The target was the bacterial addiction module toxin RelE: MTLPKKEDYIFYQGEKFQVEFYFTKTGKMPAKEYLEKESLDVQVKLAALVKYIADYGRLYDITKFRKVDSRDNIFEFKPVNHRFFSFFYKGRKIIITNAYMKKSQKVSKGDLEKARNMKKAYADRIKGGIYYEKN

The starting nanobody, numbered sequentially like the target, was: ELQLVESGGGLVQAGGSLTVSCAASGRTSDIIAYGWSRQAPGKERELVAVILLPSIFNYADTVKGRFTISRDNAKNTLYLQMNSLKPEDTAMYYCAATGGDVGTQGYWGQGTQVTVSG

Modelled complex:
Amino acid sequence: MTLPKKEDYIFYQGEKFQVEFYFTKTGKMPAKEYLEKESLDVQVKLAALVKYIADYGRLYDITKFRKVDSRDNIFEFKPVNHRFFSFFYKGRKIIITNAYMKKSQKVSKGDLEKARNMKKAYADRIKGGIYYEKN
Amino acid sequence: ELQLVESGGGLVQAGGSLTVSCAASGRTSDIIAYGWSRQAPGKERELVAVILLPSIFNYADTVKGRFTISRDNAKNTLYLQMNSLKPEDTAMYYCAATGGDVGTQGYWGQGTQVTVSG
């Protein structure tokens, strides 16, 4: 069994949302792996943003969290100079897909496309009943 | 509101193992990180290990591969398993916790002494 357990993919269970790391068919979690390689400062700042949104349901400061893609409703958390893409999903969930370090004022098109693909994969695997571990 | 009480320190021979514990009581819902720091006589306090929410772990380079941080959510207890202990690991070990709210103060325990004889 290679799929992650709840303690591995749940980042934070808040009052309004559960925030999770997306995991691939082989159990890899691109955003979590990225975060684990970063400094503690980046990790704490992301966790604080995640906790705030998950507990209160919103964060109005677009320098910290904003929608970046209206076509597929992709959002980004913005700790320091890092960007963590995410999407909202039914069942009061926020799924964090992947991350990159900002090099310019433009959103990374390649990383955004990866986020779109992960959202689609998540949705397809949910419909197929093969994303979460069965109990 | 949050109280942290360390235990499990003591005297151990070099190369040995020891687990220290930190019981958390009170309000834990606001906490995003738990950790262990240590302070040897005449030195600054240094971060040893951190667990950020249940799934992200950090270790000081000096303890990687030898120390393991873990948390039992049901018991609200934080652990530090210390293996292959060296005299340089001798220190007062402090449990700590921090919340995610802006301006949130950190919480600290009183510490537990670990002494490694060699």

Every structure and effect on binding described here was a computational prediction, and none was measured.

The first mutant was Ser55Phe/Gly100Asp. The binder's Ser55, in CDR2, had hydrogen-bonded through its backbone to target Lys32, while Gly100, in CDR3, had grazed target Ala48. The pair was expected to hurt. The mutant could not be placed reliably on the target, so no contacts were available to assign blame, and the starting design remained the incumbent.

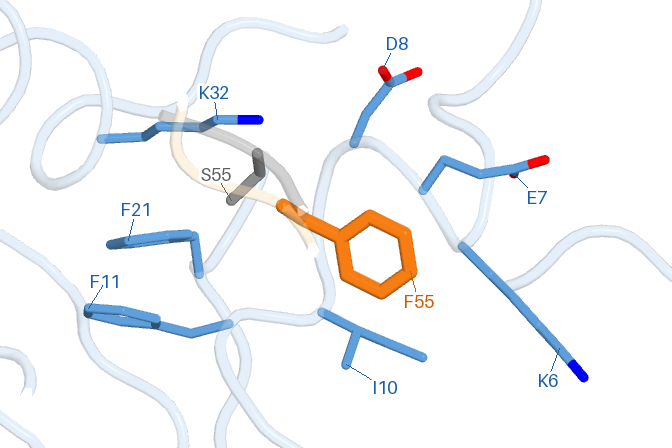
Ser55Phe near target Ile10, Phe11 and Lys32, with the old side chain gray, the new one orange and target residues blue. Here and below, any dashes link polar atoms that lie close in one sampled model; the text follows the consensus of the predictions, so the two can differ.

Ser55Asp replaced the same serine alone, again at its backbone bond to target Lys32. The modelled interface deteriorated, and no dependable binding mode emerged. A carboxylate may have been unwelcome so near the target's acidic Glu7 and Asp8.

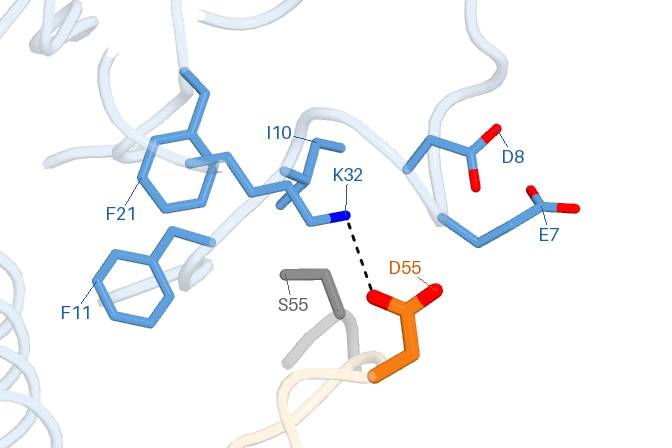
Ser55Asp beside target Glu7, Asp8 and Lys32.

Pro54Gln changed a CDR2 proline that had only brushed target Glu7, Ile10 and Phe11. The modelled interface improved greatly, and this mutant became the incumbent. Gln54 formed a backbone-to-backbone hydrogen bond with target Phe11, lay against Phe11 and Tyr12, and bonded to the backbone of Gln13. The binder's Leu53 also reached target Val50 and Lys51, although the binder's own Val50 left target Leu40. Proline lacks an amide hydrogen and restricts the backbone, so its replacement probably let the loop pair with the target's strand.

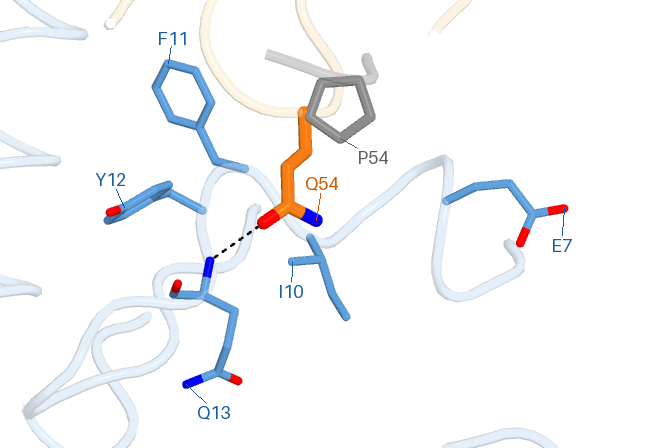
Pro54Gln alongside target Phe11, Tyr12 and Gln13.

In CDR1, Ile32Val shortened a side chain that rested on target Ala48 and Lys51. The swap was expected to make little difference and was not kept. Valine retained those partners and added target Ala47, which the binder's Leu52 lost, suggesting that packing had merely been redistributed.

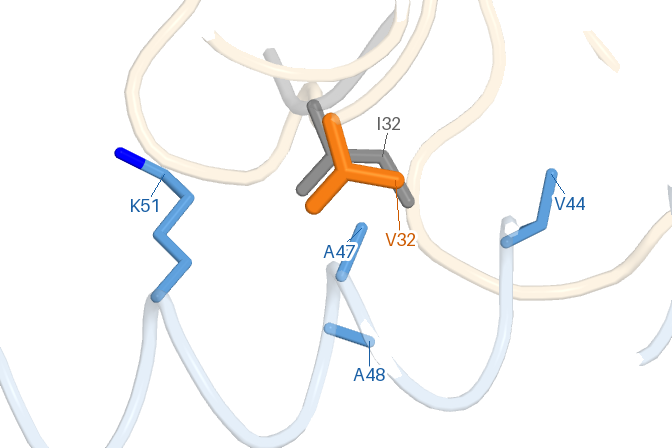
Ile32Val facing target Ala47, Ala48 and Lys51.

Asp30Thr/Asn58Gln altered a CDR1 aspartate at the fringe of target Lys51 and a CDR2 asparagine that touched target Leu40 and hydrogen-bonded to Gln43. Together the swaps were expected to hurt. Thr30 stayed peripheral, Gln58 traded the asparagine's contacts for a bond to the backbone of target Glu36, and binder Leu52 lost target Ala47. The longer amide may have overshot Gln43, though neither swap was tested alone.

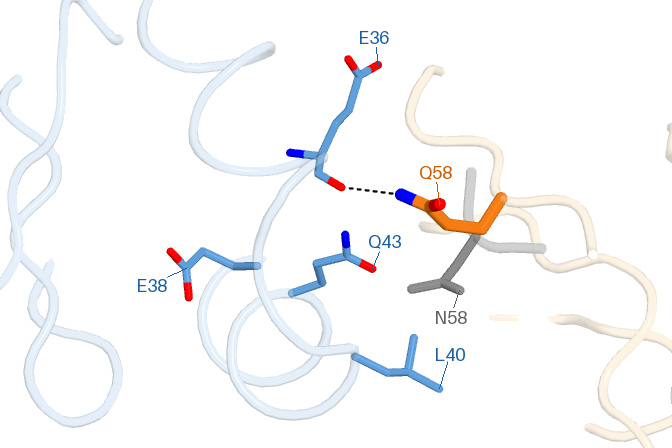
Asn58Gln among target Glu36, Leu40 and Gln43.

In Leu52Val/Gly99Ala, the CDR2 leucine had lain across target Leu40, Gln43, Val44 and Ala47, whereas the CDR3 glycine had no lasting partner. The modelled interface improved, and both swaps joined Gln54 in the incumbent. Val52 touched only target Gln43, Ala99 made no stable contact, and binder Val50 regained target Leu40. A smaller residue might have let CDR2 settle against the helix, or alanine might have steadied CDR3, but the contacts did not clearly explain the gain.

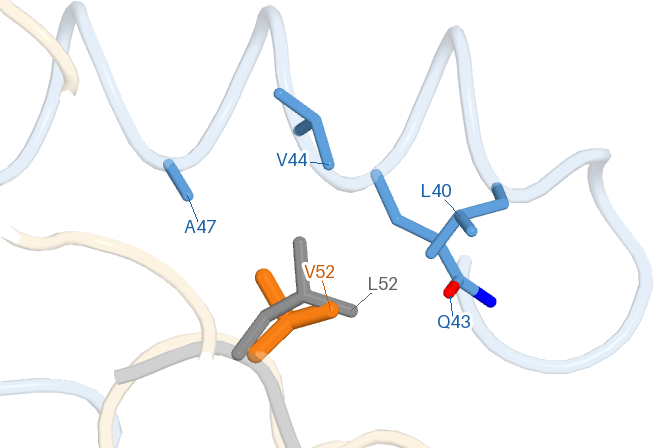
Leu52Val opposite target Leu40, Gln43, Val44 and Ala47.

The CDR3 mutant Thr98Ile/Asp101Ala replaced a threonine that skimmed target Val44 and an aspartate with no persistent contact. The modelled interface was essentially unchanged, and the incumbent stood. Ile98 settled against target Val44, but binder Leu53 slipped from target Lys51, perhaps offsetting any benefit.

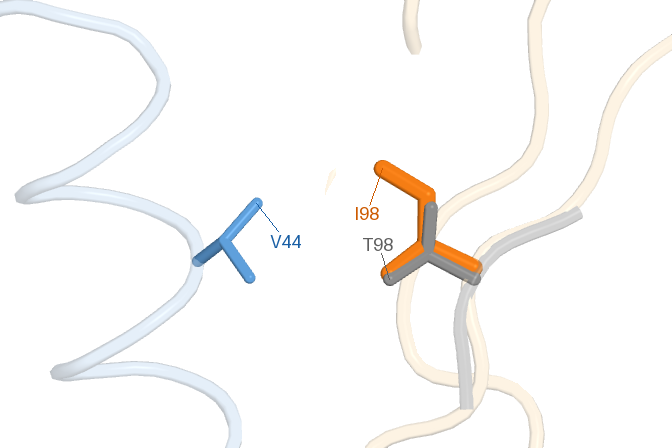
Thr98Ile next to target Val44.

Ser55Trp exchanged a serine that, in the incumbent, bonded to the backbone of target Ile10 as well as to Lys32. The modelled interface deteriorated sharply. Tryptophan leaned on target Glu7 and Ile10 but made neither bond. Binder Gln54 lost its backbone pairing and packing with target Phe11, and Leu53 lost target Val50. The bulky indole had apparently pried the loop away from the strand.

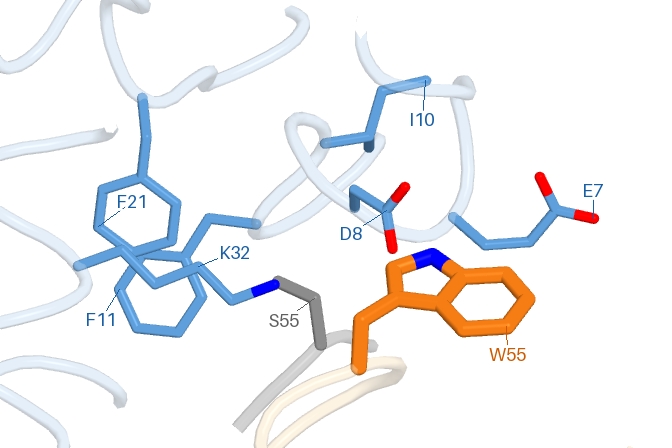
Ser55Trp with target Glu7, Ile10, Phe11 and Lys32.

Leu53Ile rearranged a CDR2 side chain nestled among target Phe11, Tyr12, Ala47, Val50 and Lys51. This swap was expected to hurt. Isoleucine kept the aromatic partners and Ala47 but fell short of target Val50 and Lys51. Binder Gln54 again parted from target Phe11, and a new contact between binder Val102 and target Val44 did not compensate. Since the isomers are similarly hydrophobic, the likely cause was shape, with isoleucine branching closer to the backbone.

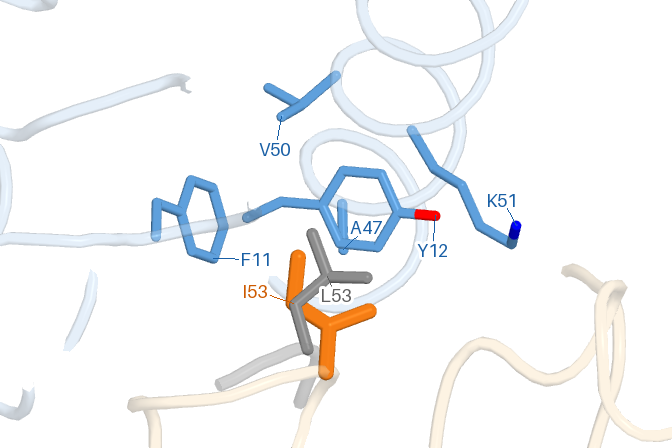
Leu53Ile amid target Phe11, Tyr12, Ala47, Val50 and Lys51.

Gly100Ala/Thr104Leu changed CDR3 residues in glancing contact with target Ala48 and Val44, respectively. It was expected neither to help nor to hurt, and was set aside. Each new side chain sat more fully against its partner, while binder Leu53 lost target Lys51. Extra nonpolar contact on this part of the helix seemed to bring no net return.

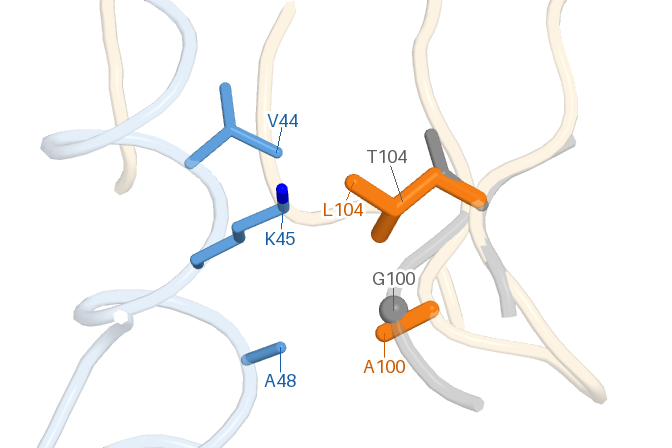
Gly100Ala/Thr104Leu by target Val44, Lys45 and Ala48.

Leu53Pro/Ser55Asn replaced both the leucine that spanned the target's strand and helix and the serine bonded to target Ile10 and Lys32. A severe deterioration of the modelled interface followed. Pro53 held only target Ala47, Asn55 bonded to the backbone of target Glu7, and the intervening Gln54 lost target Tyr12 and Gln13. Proline could have both removed hydrophobic packing and distorted the loop, although this mutant alone could not separate the swaps.

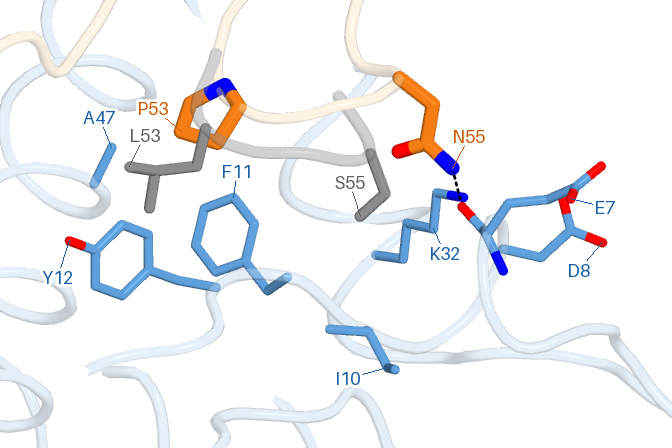
Leu53Pro/Ser55Asn near target Glu7, Phe11, Tyr12 and Ala47.

In Ser55Val/Gly100Ala, the serine's partners had again been target Ile10 and Lys32, and the glycine had scarcely reached target Ala48. The combination was expected to hurt. Val55 contacted target Asp8, Ile10, Phe11, Phe21 and Lys32 without the serine's hydrogen bonds, and Ala100 remained marginal. Binder Leu53 lost target Lys51, and Gln54 lost target Tyr12. Broader packing was probably a poor substitute for polar bonds, though a contribution from Ala100 could not be excluded.

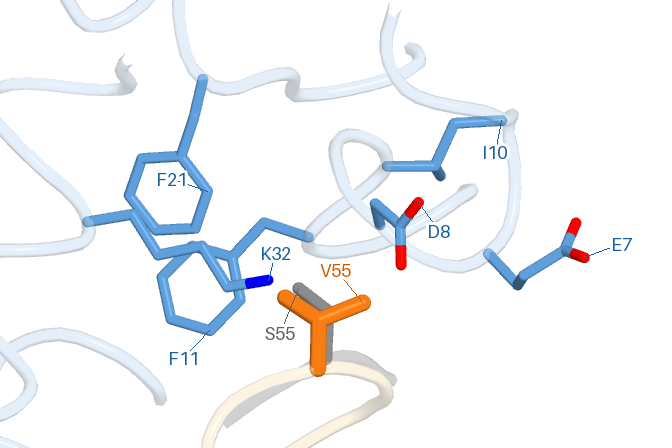
Ser55Val surrounded by target Asp8, Ile10, Phe11, Phe21 and Lys32.

Ile56Phe enlarged a CDR2 residue seated against target Phe11, Phe21, Lys32, Leu35 and Gln43. The modelled interface deteriorated. The ring kept all those neighbors and added target Glu36, but binder Gln54 no longer packed against target Phe11. Isoleucine had perhaps already filled the available space, so that added bulk disturbed the adjoining loop.

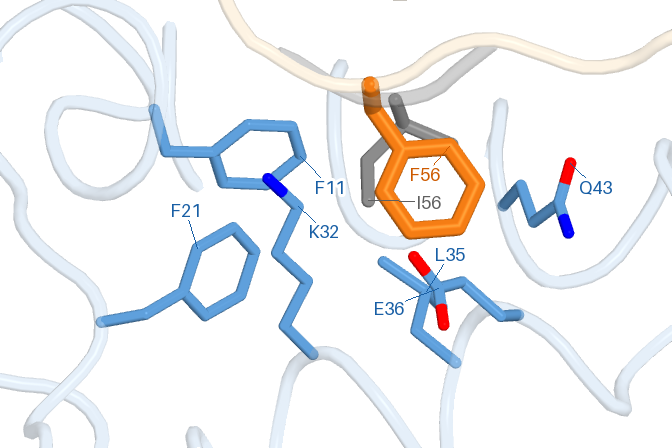
Ile56Phe among target Phe11, Phe21, Leu35 and Glu36.

Thr104Ile replaced a CDR3 threonine that lightly touched target Val44. The modelled interface held about level, leaving the incumbent in place. Isoleucine made firmer contact with that valine and no other contact changed, again suggesting that this patch offered little to gain.

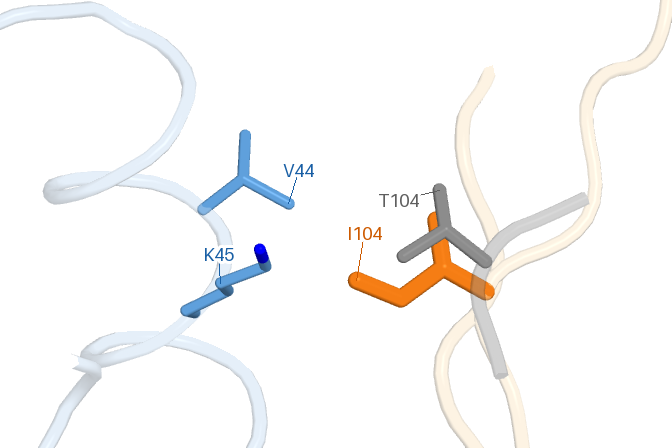
Thr104Ile beside target Val44 and Lys45.

Ser55Asn, on its own, put an amide in place of the hydroxyl-bearing residue bonded to target Ile10 and Lys32. No appreciable effect was expected, and the swap was not adopted. Asparagine bonded to the backbones of target Glu7, Asp8 and Ile10 and rested on Lys32, while binder Leu53 lost target Lys51. A compact, neutral hydrogen-bond donor thus appeared acceptable here. The result also pointed to charge as the trouble with Ser55Asp, and to proline, alone or in combination, as the trouble with Leu53Pro/Ser55Asn.

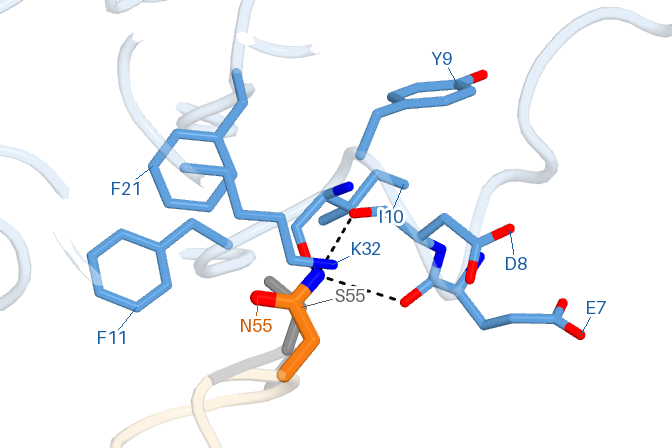
Ser55Asn with target Glu7, Asp8, Ile10 and Lys32.

Leu53Asp/Ile56Glu substituted acids for the leucine between target Tyr12 and Val50 and the isoleucine against target Phe21 and Leu35, both of which also touched target Phe11. The swaps were expected to hurt badly. No trustworthy placement was found, so new contacts could not be read. The cost of burying charges against a nonpolar surface was a plausible cause, with each swap's share unknown.

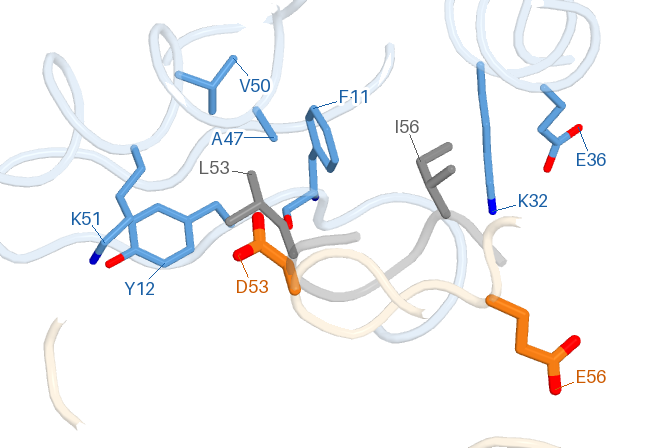
Leu53Asp/Ile56Glu laid onto the incumbent's pose, near target Phe11, Tyr12, Lys32 and Val50.

The best design overall carried Leu52Val/Pro54Gln/Gly99Ala, and its confidently modelled interface had improved greatly over the start: ELQLVESGGGLVQAGGSLTVSCAASGRTSDIIAYGWSRQAPGKERELVAVIVLQSIFNYADTVKGRFTISRDNAKNTLYLQMNSLKPEDTAMYYCAATAGDVGTQGYWGQGTQVTVSG

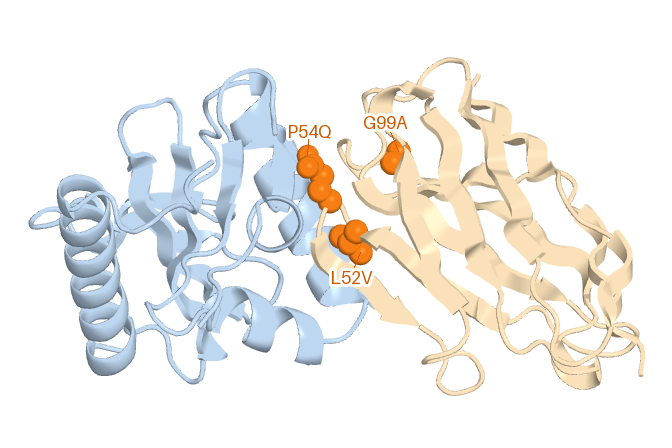
The final complex, with the target pale blue, the binder pale orange and side chains that differ from the start as orange spheres.

The predictions favored a binder whose CDR2 paired with the target's strand at Phe11 to Gln13 while packing against the neighboring helices. Glutamine in place of proline at binder position 54 gave the largest gain, probably by making the backbone available for that pairing. Around it, the preferred binder residues were leucine at 53 and isoleucine at 56, aliphatic side chains whose shapes seemed to matter, and a small, neutral hydrogen-bonding residue, serine or asparagine, at 55. Binder Asn58 supplied a bond to target Gln43, binder Val50 covered target Leu40, and Val52 was favored together with Ala99. In CDR1, the backbone of Ser29 bonded to target Lys51, and either isoleucine or valine served at 32.

The predictions disfavored acidic or hydrophobic replacements at binder position 55, isoleucine and probably proline at 53, phenylalanine at 56, paired acids at 53 and 56, and possibly a longer amide at 58. Added hydrophobic contact between CDR3 and target Val44 or Ala48 brought no expected benefit. What the models favored above all was a CDR2 loop that kept both its close fit and its hydrogen bonds to the target's backbone.